Biochemist: The target is a bacterial MIP18 family-like domain-containing protein: MSIKDEILEKLRGVYDPELREDVVKLKLVYDLKVDEQNGVASIKFRPTVENCPVGLQLAIAIKKAILSVDGVKKANVKVENFIWAKEAEEFLRALDR

The starting antibody Fv, numbered sequentially along each chain, is: VH: QVQLVQSGAEVKKPGASVKVSCKASGYTEEVQVINWVRQAPGQGLEWMGWIIVPLRKANYAQKVQGRVTMTADTSTSTAYMDLRSLRSDDTAVYYCARSNGSGGILGMDVWGQGTTVTVSS VL: DIVMTQTPLSLSVTPGQPASISCKSSQSLVHSRGHTKLYWYLQKPGQPPQLLIYKVSNRASGVPDRFSGSGSGTDFTLKISRVEAEDVGIYYCMQNLQLPYTFGQGTKVEIK

Predicted structure:
């Protein structure tokens, strides 16, 4: 099982608290890329509401799920459709190992 | 248990500013949203705005836009509401209230004790 | 802004009798993801507000089952099946569908 497959399995455990479905099924995450040699994963996250705090909470959960996979040292989560996307990404970078 | 403890009562003259603090304890979540709600004497509740604490980004009610600044100090787990150019109709009890990181599913579930601000000549 | 209108504004109840409070919103409170963003708060004398009901009908932790919420779209109701002395205070409905969040005018419940 590849690191990419393991990341996807962990992401199926991340639920949108309002819809009670996982973020993979809801297509809130996409473009997962893994550099296995450097232990760096990147993914895009597009919340449906631009300034809702639920988006930040989900982005944190996504980041932690990716970092929980052995062999991943950094997880770059690009936050889209969020008025404070840059600030959110800065906060998320502080969560790397 | 999560608790919000606010700073003490303030008496101000028109044109002055007031800064109310809201210290959180017992928090274990990374995402906290602190709302500010005021209640004029004998009146109902009025939402003033919120701050997303980890981002230090706030949204304000239009009625107070331009006069209010909401900030947070994560090292002390304290949120602040600074209301400037005070008027007599700003006399109220000011509450801070937490929205859980679930983005309002539970609404404002933990409230501070309130801070009375009196604006009088 | 979404206007929240409560009726009645005051209610005097004999202990043990039911009470019912209406809240109407100026527009639908149904979020595009299907949730209805209507909440009820109780402010007891000398206390800050406390959450009673979230998303129309769900009781907050520690809230007795004599409190129930119902409604849909723009029309909502809070019921107290048997009013007790500790239920005295001002009840507010609130929406958090869109900014600014808005409250109803409040309904004062007191014991005869």
């Amino acid at each position: 099982m590849s690191i990419k497959d393991e990341i996807l399995e962990k992401l199926r455990g991340v639920y949108d608290p309002e819809l009670r479905e996982d973020v993979v099924k809801l297509k809130l995450v996409y473009d997962l890329k893994v550099d296995e040699q450097n232990g760096v994963a990147s993914i895009k996250f597009r919340p449906t509401v631009e300034n809702c705090p639920v988006g930040l909470q989900l982005a944190i959960a996504i980041k932690k799920a990716i970092l929980s996979v052995d062999g991943v040292k950094k997880a770059n989560v690009k936050v889209e459709n969020f008025i404070w996307a840059k600030e959110a990404e800065e906060f998320l970078r502080a969560l790397d190992r | 248990q999560v608790q919000l403890v606010q700073s003490g009562a303030e008496v101000k003259k028109p044109g002055a500013s007031v800064k109310v603090s809201c210290k959180a304890s017992g928090y274990t979540e990374e995402v906290q949203v602190i709302n500010w709600v005021r209640q004029a004497p004998g009146q109902g509740l009025e939402w003033m705005g919120w701050i997303i604490v980890p981002l230090r980004k706030a949204n304000y009610a239009q009625k107070v836009q331009g006069r209010v600044t909401m900030t947070a100090d994560t090292s002390t787990s304290t949120a602040y509401m600074d209301l400037r150019s005070l008027r007599s109709d700003d006399t109220a009890v000011y509450y801070c209230a937490r929205s859980n990181g679930s983005g309002g599913i539970l609404g404002m579930d933990v409230w501070g004790q309130g801070t009375t601000v009196t604006v009088s000549s | 802004d979404i206007v929240m209108t409560q009726t009645p504004l005051s209610l005097s109840v004999t202990p043990g009798q039911p009470a019912s409070i209406s809240c109407k919103s100026s527009q639908s409170l149904v979020h595009s993801r299907g949730h209805t963003k209507l909440y009820w708060y109780l402010q007891k004398p000398g206390q800050p507000p406390q959450l009673l009901i979230y998303k129309v009908s769900n009781r907050a932790s520690g809230v007795p089952d004599r409190f129930s919420g119902s409604g849909s779209g723009t029309d909502f109701t809070l019921k107290i099946s048997r009013v007790e002395a500790e239920d005295v205070g001002i009840y507010y409905c609130m929406q958090n569908l869109q900014l600014p969040y808005t409250f109803g005018q409040g309904t004062k419940v007191e014991i005869k």

Structural biologist: All the structures and binding effects here are computed predictions rather than measurements.

Biochemist: Does heavy Leu55His, in CDR-H2, strengthen or weaken the complex?

Structural biologist: It is predicted to weaken it. Heavy Leu55 rests against target Leu56, Phe82 and Glu87, and the more polar histidine probably suits that largely hydrophobic patch less well. The variant has no reliable pose, so its contacts are unknown. The starting design stays as the template until a variant beats it.

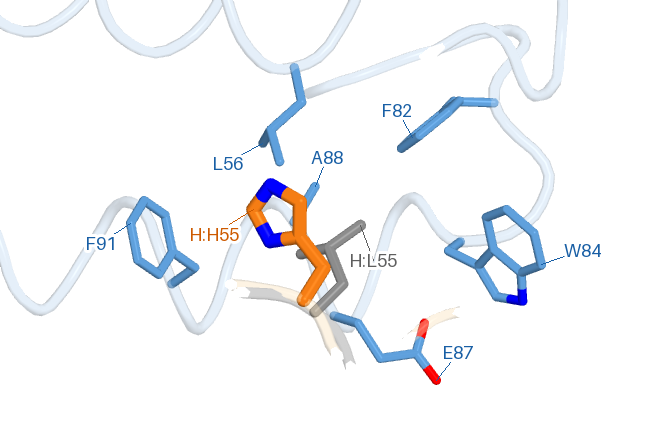
Heavy Leu55His near target Leu56, Phe82 and Glu87, with the old side chain gray, the new one orange and target residues blue. Throughout, dashed lines are the polar contacts of just the one model drawn; the text counts only contacts that most of the models share.

Biochemist: Is the binder worse than the template after heavy Glu30Phe and Lys57Tyr?

Structural biologist: Yes, it is predicted to bind worse. Heavy Glu30 in CDR-H1 forms a salt bridge with target Lys64, as heavy Lys57 in CDR-H2 does with target Glu87. Neutral aromatic rings cannot keep those pairings, but the new pose is uncertain, and bulk could matter as much as charge.

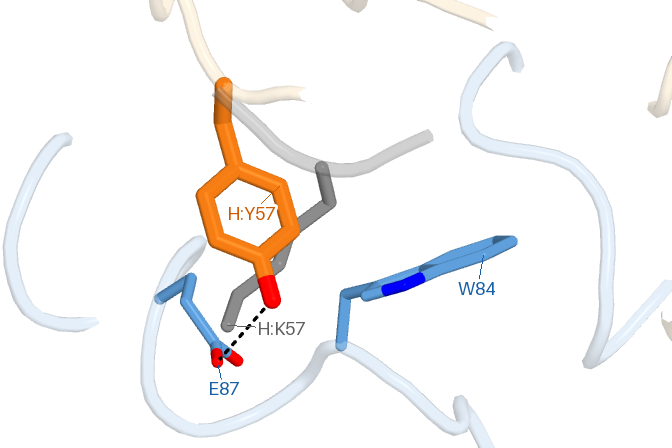
Heavy Lys57Tyr beside target Trp84 and Glu87.

Biochemist: What should heavy Val31Pro with Ile105Leu do to complex formation?

Structural biologist: Complex formation is predicted to be disfavoured. Heavy Val31 in CDR-H1 touches target Leu56 and Gln57, while heavy Ile105 in CDR-H3 meets target Pro17 and Glu18. Proline restricts the backbone and leucine shifts a branch point, so either might spoil the fit, though neither can be placed confidently.

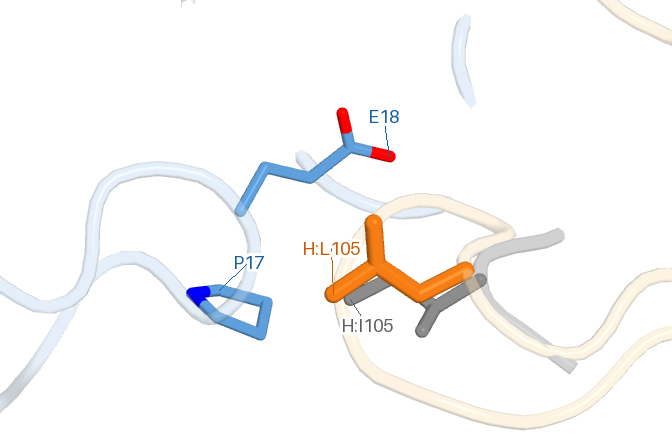
Heavy Ile105Leu beside target Pro17 and Glu18.

Biochemist: Do heavy Leu55Phe and Ser102Thr undermine what the template does well?

Structural biologist: Yes, they undermine its predicted binding, and no dependable pose emerges. Phenylalanine is hydrophobic, but its flat ring may fit poorly against target Leu56 and Phe82. Heavy Ser102 in CDR-H3 only grazes target Gln57, yet I cannot exclude an effect from threonine.

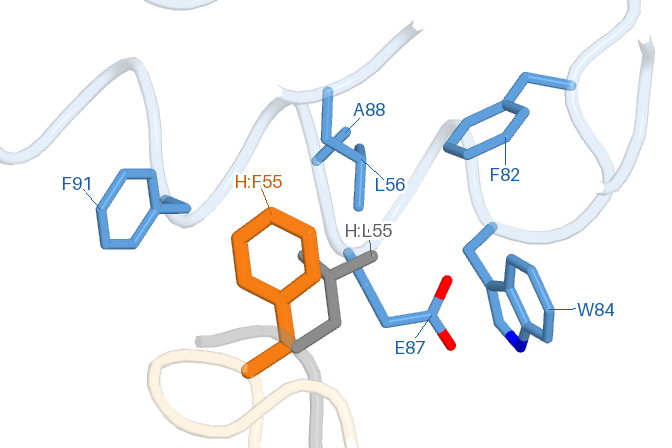
Heavy Leu55Phe among target Leu56, Phe82, Trp84 and Glu87.

Biochemist: Does light Lys37Asp, in CDR-L1, make it bind better?

Structural biologist: No, it is expected to bind worse. The lysine forms a salt bridge with target Glu18. The variant's geometry is unresolved, but putting a negative charge near that glutamate plausibly turns attraction into repulsion.

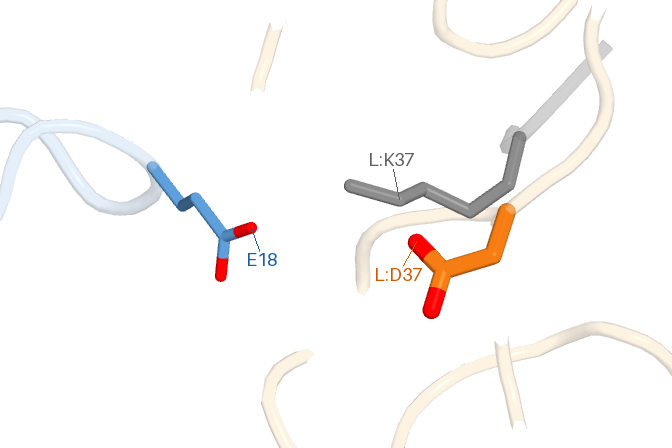
Light Lys37Asp next to target Glu18.

Biochemist: Do heavy Trp50Leu and Leu55Phe strengthen or weaken the complex?

Structural biologist: They weaken the modelled complex, leaving its arrangement in doubt. Heavy Trp50 in CDR-H2 lies against target Pro53, and leucine lacks the broad aromatic face that suits a proline ring. Both variants carrying heavy Leu55Phe fare worse, but neither isolates it.

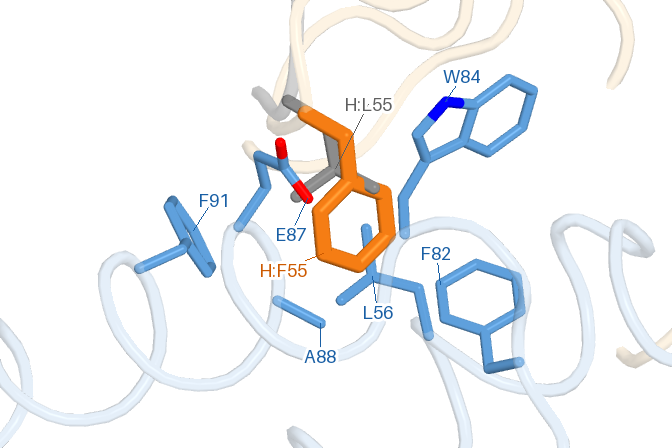
Heavy Leu55Phe near target Leu56, Phe82 and Phe91.

Biochemist: Is the binder worse after heavy Val31Leu alone?

Structural biologist: Yes, computed binding is worse. Valine fits against the target helix at Leu56 and Gln57. There is no trustworthy pose for leucine, but I infer that the site has little room for a longer side chain.

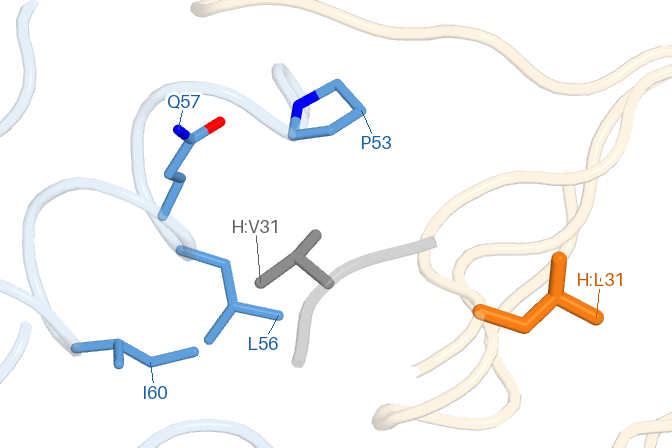
Heavy Val31Leu near target Pro53, Leu56, Gln57 and Ile60.

Biochemist: How should heavy Val31Ala with Ile105Val affect complex formation?

Structural biologist: The prediction disfavours it. Both side chains shrink, which could loosen packing on target Leu56 and Gln57 at the first site, and target Pro17 and Glu18 at the second. The new contacts are unclear, and either substitution could be responsible.

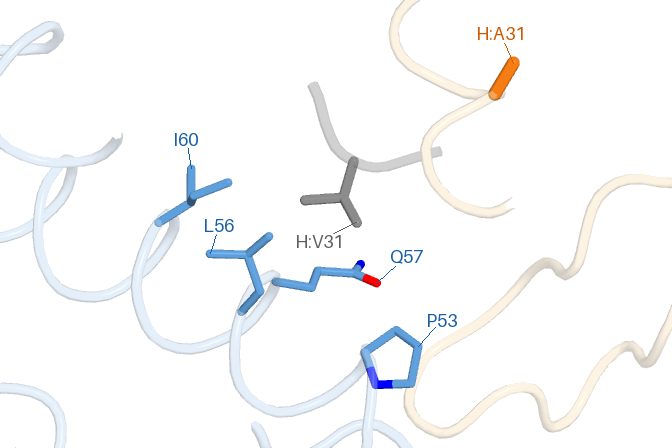
Heavy Val31Ala near target Leu56 and Gln57.

Biochemist: Does heavy Ala58Tyr, in CDR-H2, undermine the template?

Structural biologist: Yes, predicted binding suffers. Alanine only brushes target Trp84, and the variant has no settled pose, so the contacts do not explain the result. The much larger tyrosine may crowd its surroundings.

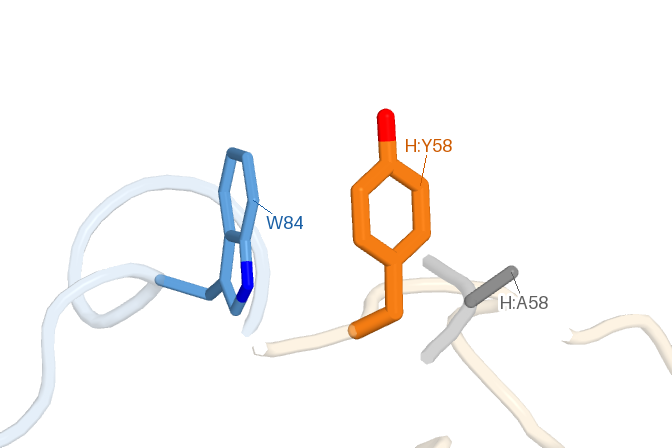
Heavy Ala58Tyr beside target Trp84.

Biochemist: Do heavy Pro54Trp and Lys57Asn improve binding?

Structural biologist: No, predicted binding falls, and the pose becomes uncertain. In CDR-H2, heavy Pro54 meets target Phe91, while heavy Lys57 lies along target Trp84 and Glu87. Tryptophan might disturb a loop shaped by proline, or the shorter asparagine might fail to reach the target.

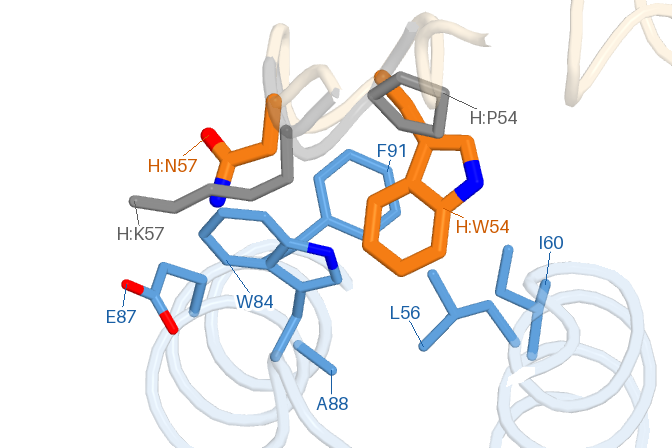
Heavy Pro54Trp and Lys57Asn near target Trp84, Glu87 and Phe91.

Biochemist: Does heavy Ile105Ala with light Arg33Lys strengthen or weaken the complex?

Structural biologist: The pair is predicted to weaken it. Alanine offers little surface to target Pro17 and Glu18, and lysine may not reproduce the packing of light Arg33, in CDR-L1, on target Leu19. Both ideas are tentative, since the variant cannot be positioned reliably.

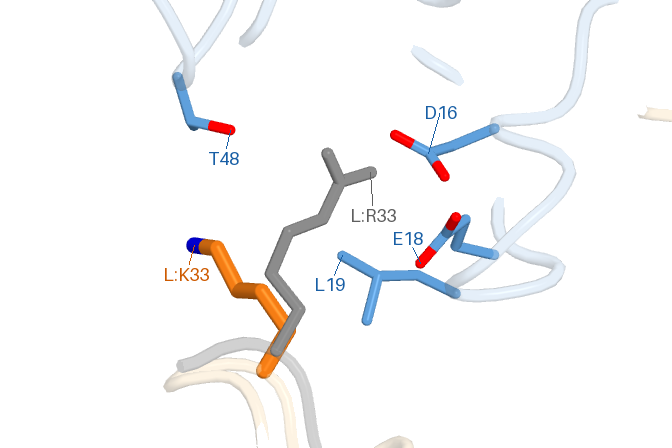
Light Arg33Lys near target Asp16, Glu18, Leu19 and Thr48.

Biochemist: Is the binder worse after light Arg33His?

Structural biologist: No, it is predicted to bind about the same, so the template stays. Histidine keeps the contact with target Leu19, suggesting that arginine is not essential here. Elsewhere, the backbone of heavy Gly101 gains a hydrogen bond to target Gln57.

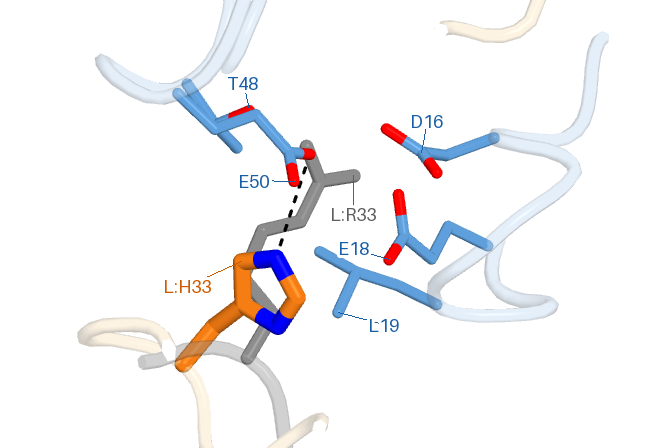
Light Arg33His near target Asp16, Glu18 and Leu19.

Biochemist: What do you expect for complex formation with light His31Asn and His35Phe, both in CDR-L1?

Structural biologist: It is predicted to be strongly favoured, and this variant becomes the template. Light Phe35 gives up histidine's hydrogen bond to the target Glu18 backbone but packs against both Glu18 and Leu19. Light Asn31 only skims target Val49, where histidine made fuller contact.

Nearby, light Ser32 gains a hydrogen bond to the target Thr48 backbone, and light Arg33 a salt bridge with target Glu18. Heavy Leu55 trades target Phe82 for Trp84. A nonpolar ring on target Leu19 may seat CDR-L1 better, but neither substitution can take sole credit.

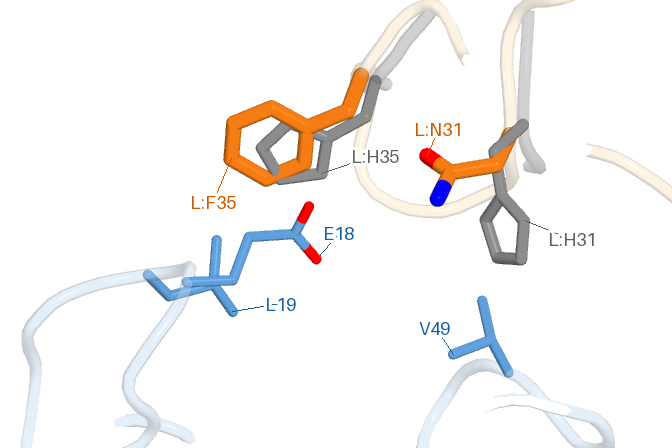
Light His35Phe and His31Asn with target Glu18, Leu19 and Val49.

Biochemist: Do heavy Val33Tyr and Ile52Trp undermine this template?

Structural biologist: Yes, predicted binding is far worse, with no credible pose. Heavy Val33 in CDR-H1 sits on target Pro53, and heavy Ile52 in CDR-H2 lightly touches target Leu56, Phe82 and Trp84. Together, the large rings probably overfill that space.

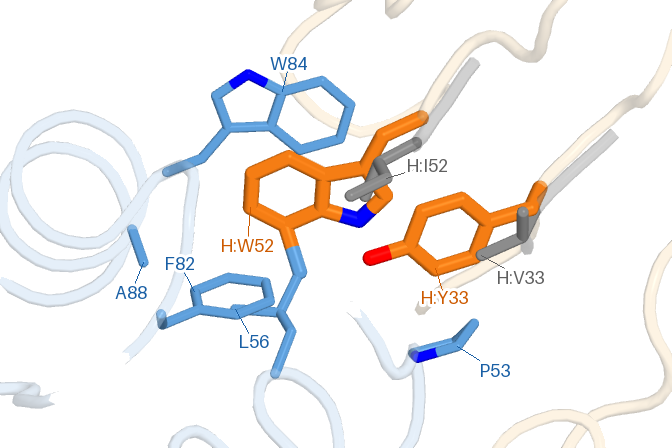
Heavy Val33Tyr and Ile52Trp near target Pro53, Leu56, Phe82 and Trp84.

Biochemist: Does heavy Ser99Leu, in CDR-H3, make it bind better?

Structural biologist: Yes, predicted binding goes up, and the substitution joins the template. Serine makes no consistent target contact, whereas leucine reaches target Pro53, probably burying more of its nonpolar ring. Heavy Glu30 also regains contact with target Ile60, and heavy Leu55 with target Phe82.

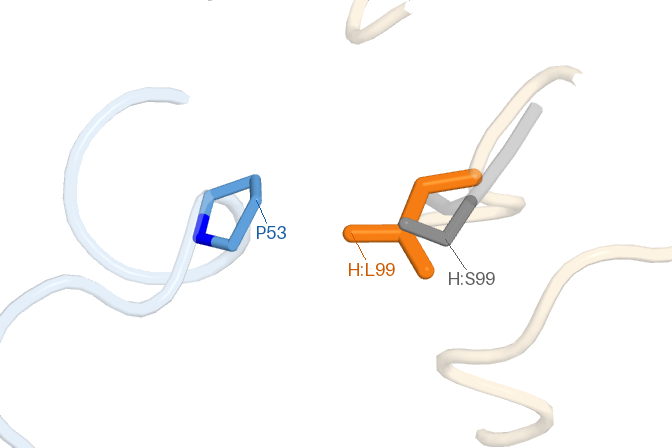
Heavy Ser99Leu beside target Pro53.

Biochemist: Do heavy Gly101Leu and light Lys37Tyr strengthen or weaken the complex?

Structural biologist: They strengthen it in the prediction, and both carry forward. Heavy Gly101 in CDR-H3 scarcely reaches the target, while leucine covers target Pro53, Val54 and Gln57, with a backbone hydrogen bond to Gln57. Light Tyr37 replaces the salt bridge to target Glu18 with a hydrogen bond.

Heavy Leu106 gains packing on target Cys52, and light Lys55 on target Glu18. The contacts just regained with target Ile60 and Phe82 disappear, as does the light Ser32 hydrogen bond. Added hydrophobic burial may outweigh those losses, though the substitutions' contributions cannot be separated.

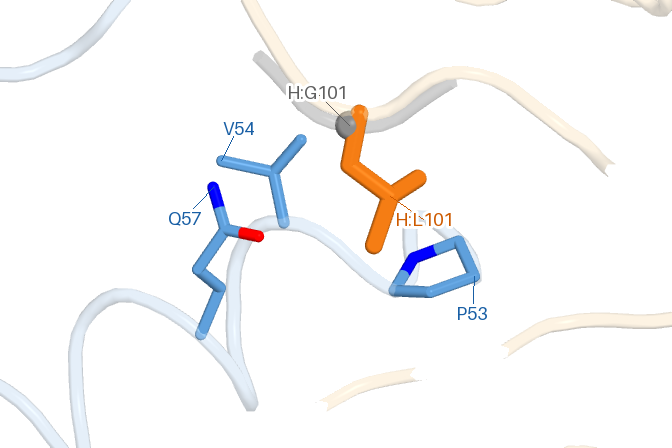
Heavy Gly101Leu with target Pro53, Val54 and Gln57.

Biochemist: Is the binder worse than that template after heavy Leu55Trp?

Structural biologist: Yes, it is predicted to bind worse, so leucine stays. Tryptophan still touches target Leu56, Trp84 and Glu87 but loses Phe91. Heavy Asn59 loses its hydrogen bond to target Trp84, and packing is lost between heavy Lys57 and target Glu87, and between light Arg33 and target Leu19. Gains elsewhere, including heavy Trp50 on target Trp84 and heavy Ile52 on target Pro53, apparently do not compensate.

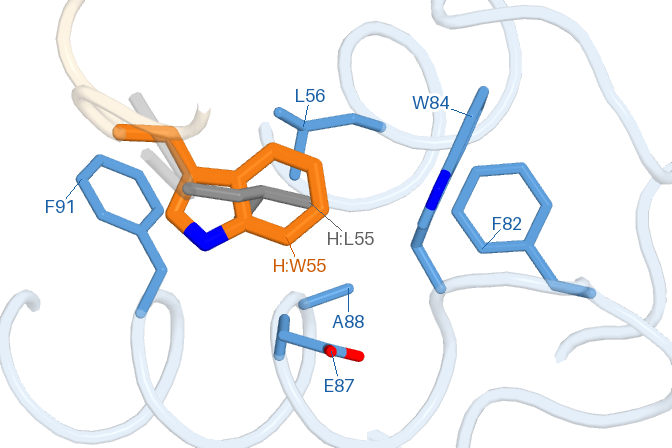
Heavy Leu55Trp among target Leu56, Trp84, Glu87 and Phe91.

Biochemist: How should heavy Glu30Gln and Lys57Met affect complex formation?

Structural biologist: They are predicted to leave it about the same, and the template is unchanged. Glutamine hydrogen-bonds to target Lys64 in place of the salt bridge. Methionine loses lysine's charge pairing with target Glu87 but keeps its packing on target Trp84 and Glu87. These charges therefore seem dispensable when similarly shaped side chains preserve contact.

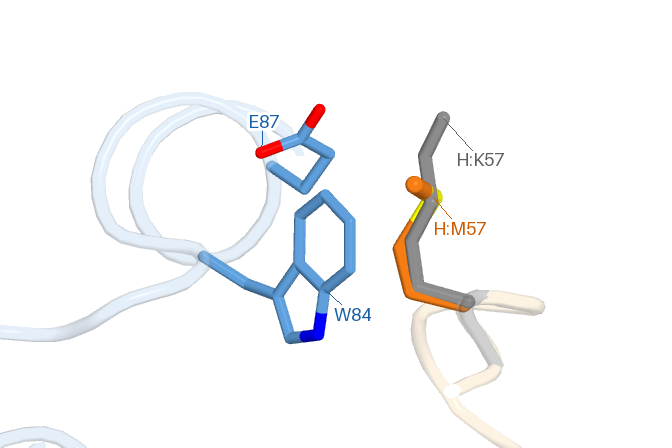
Heavy Lys57Met beside target Trp84 and Glu87.

Biochemist: Which design comes out best overall?

Structural biologist: The one carrying heavy Ser99Leu and Gly101Leu with light His31Asn, His35Phe and Lys37Tyr. It has a confidently modelled interface and is predicted to bind far better than the start: VH: QVQLVQSGAEVKKPGASVKVSCKASGYTEEVQVINWVRQAPGQGLEWMGWIIVPLRKANYAQKVQGRVTMTADTSTSTAYMDLRSLRSDDTAVYYCARLNLSGGILGMDVWGQGTTVTVSS VL: DIVMTQTPLSLSVTPGQPASISCKSSQSLVNSRGFTYLYWYLQKPGQPPQLLIYKVSNRASGVPDRFSGSGSGTDFTLKISRVEAEDVGIYYCMQNLQLPYTFGQGTKVEIK

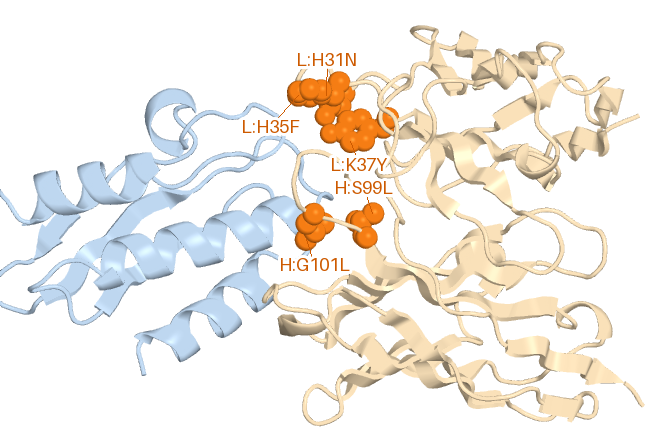
The whole final complex, with the target pale blue, the binder pale orange and side chains that differ from the start as orange spheres.

Biochemist: So what does this target want from a binder?

Structural biologist: The predictions favour close hydrophobic packing on the target helix around Pro53, supplied by heavy Val31, Val33, Trp50, Leu99 and Leu101. Toward target Trp84, Glu87 and Phe91, the favoured design keeps heavy Pro54, Leu55 and Asn59, with a long, flexible side chain at heavy 57. Heavy 30 offers target Lys64 a polar partner, apparently with no need for charge.

At the target loop from Asp16 to Leu19, they favour a mixture: light Phe35 for packing, with positive or hydrogen-bonding partners such as light Arg33, Tyr37 and Lys55 for the acidic residues.

They argue against aspartate at light 37, histidine or larger rings at heavy 55, leucine at heavy 31, tyrosine at heavy 58 and, especially, bulky aromatics at heavy 33 and 52 together.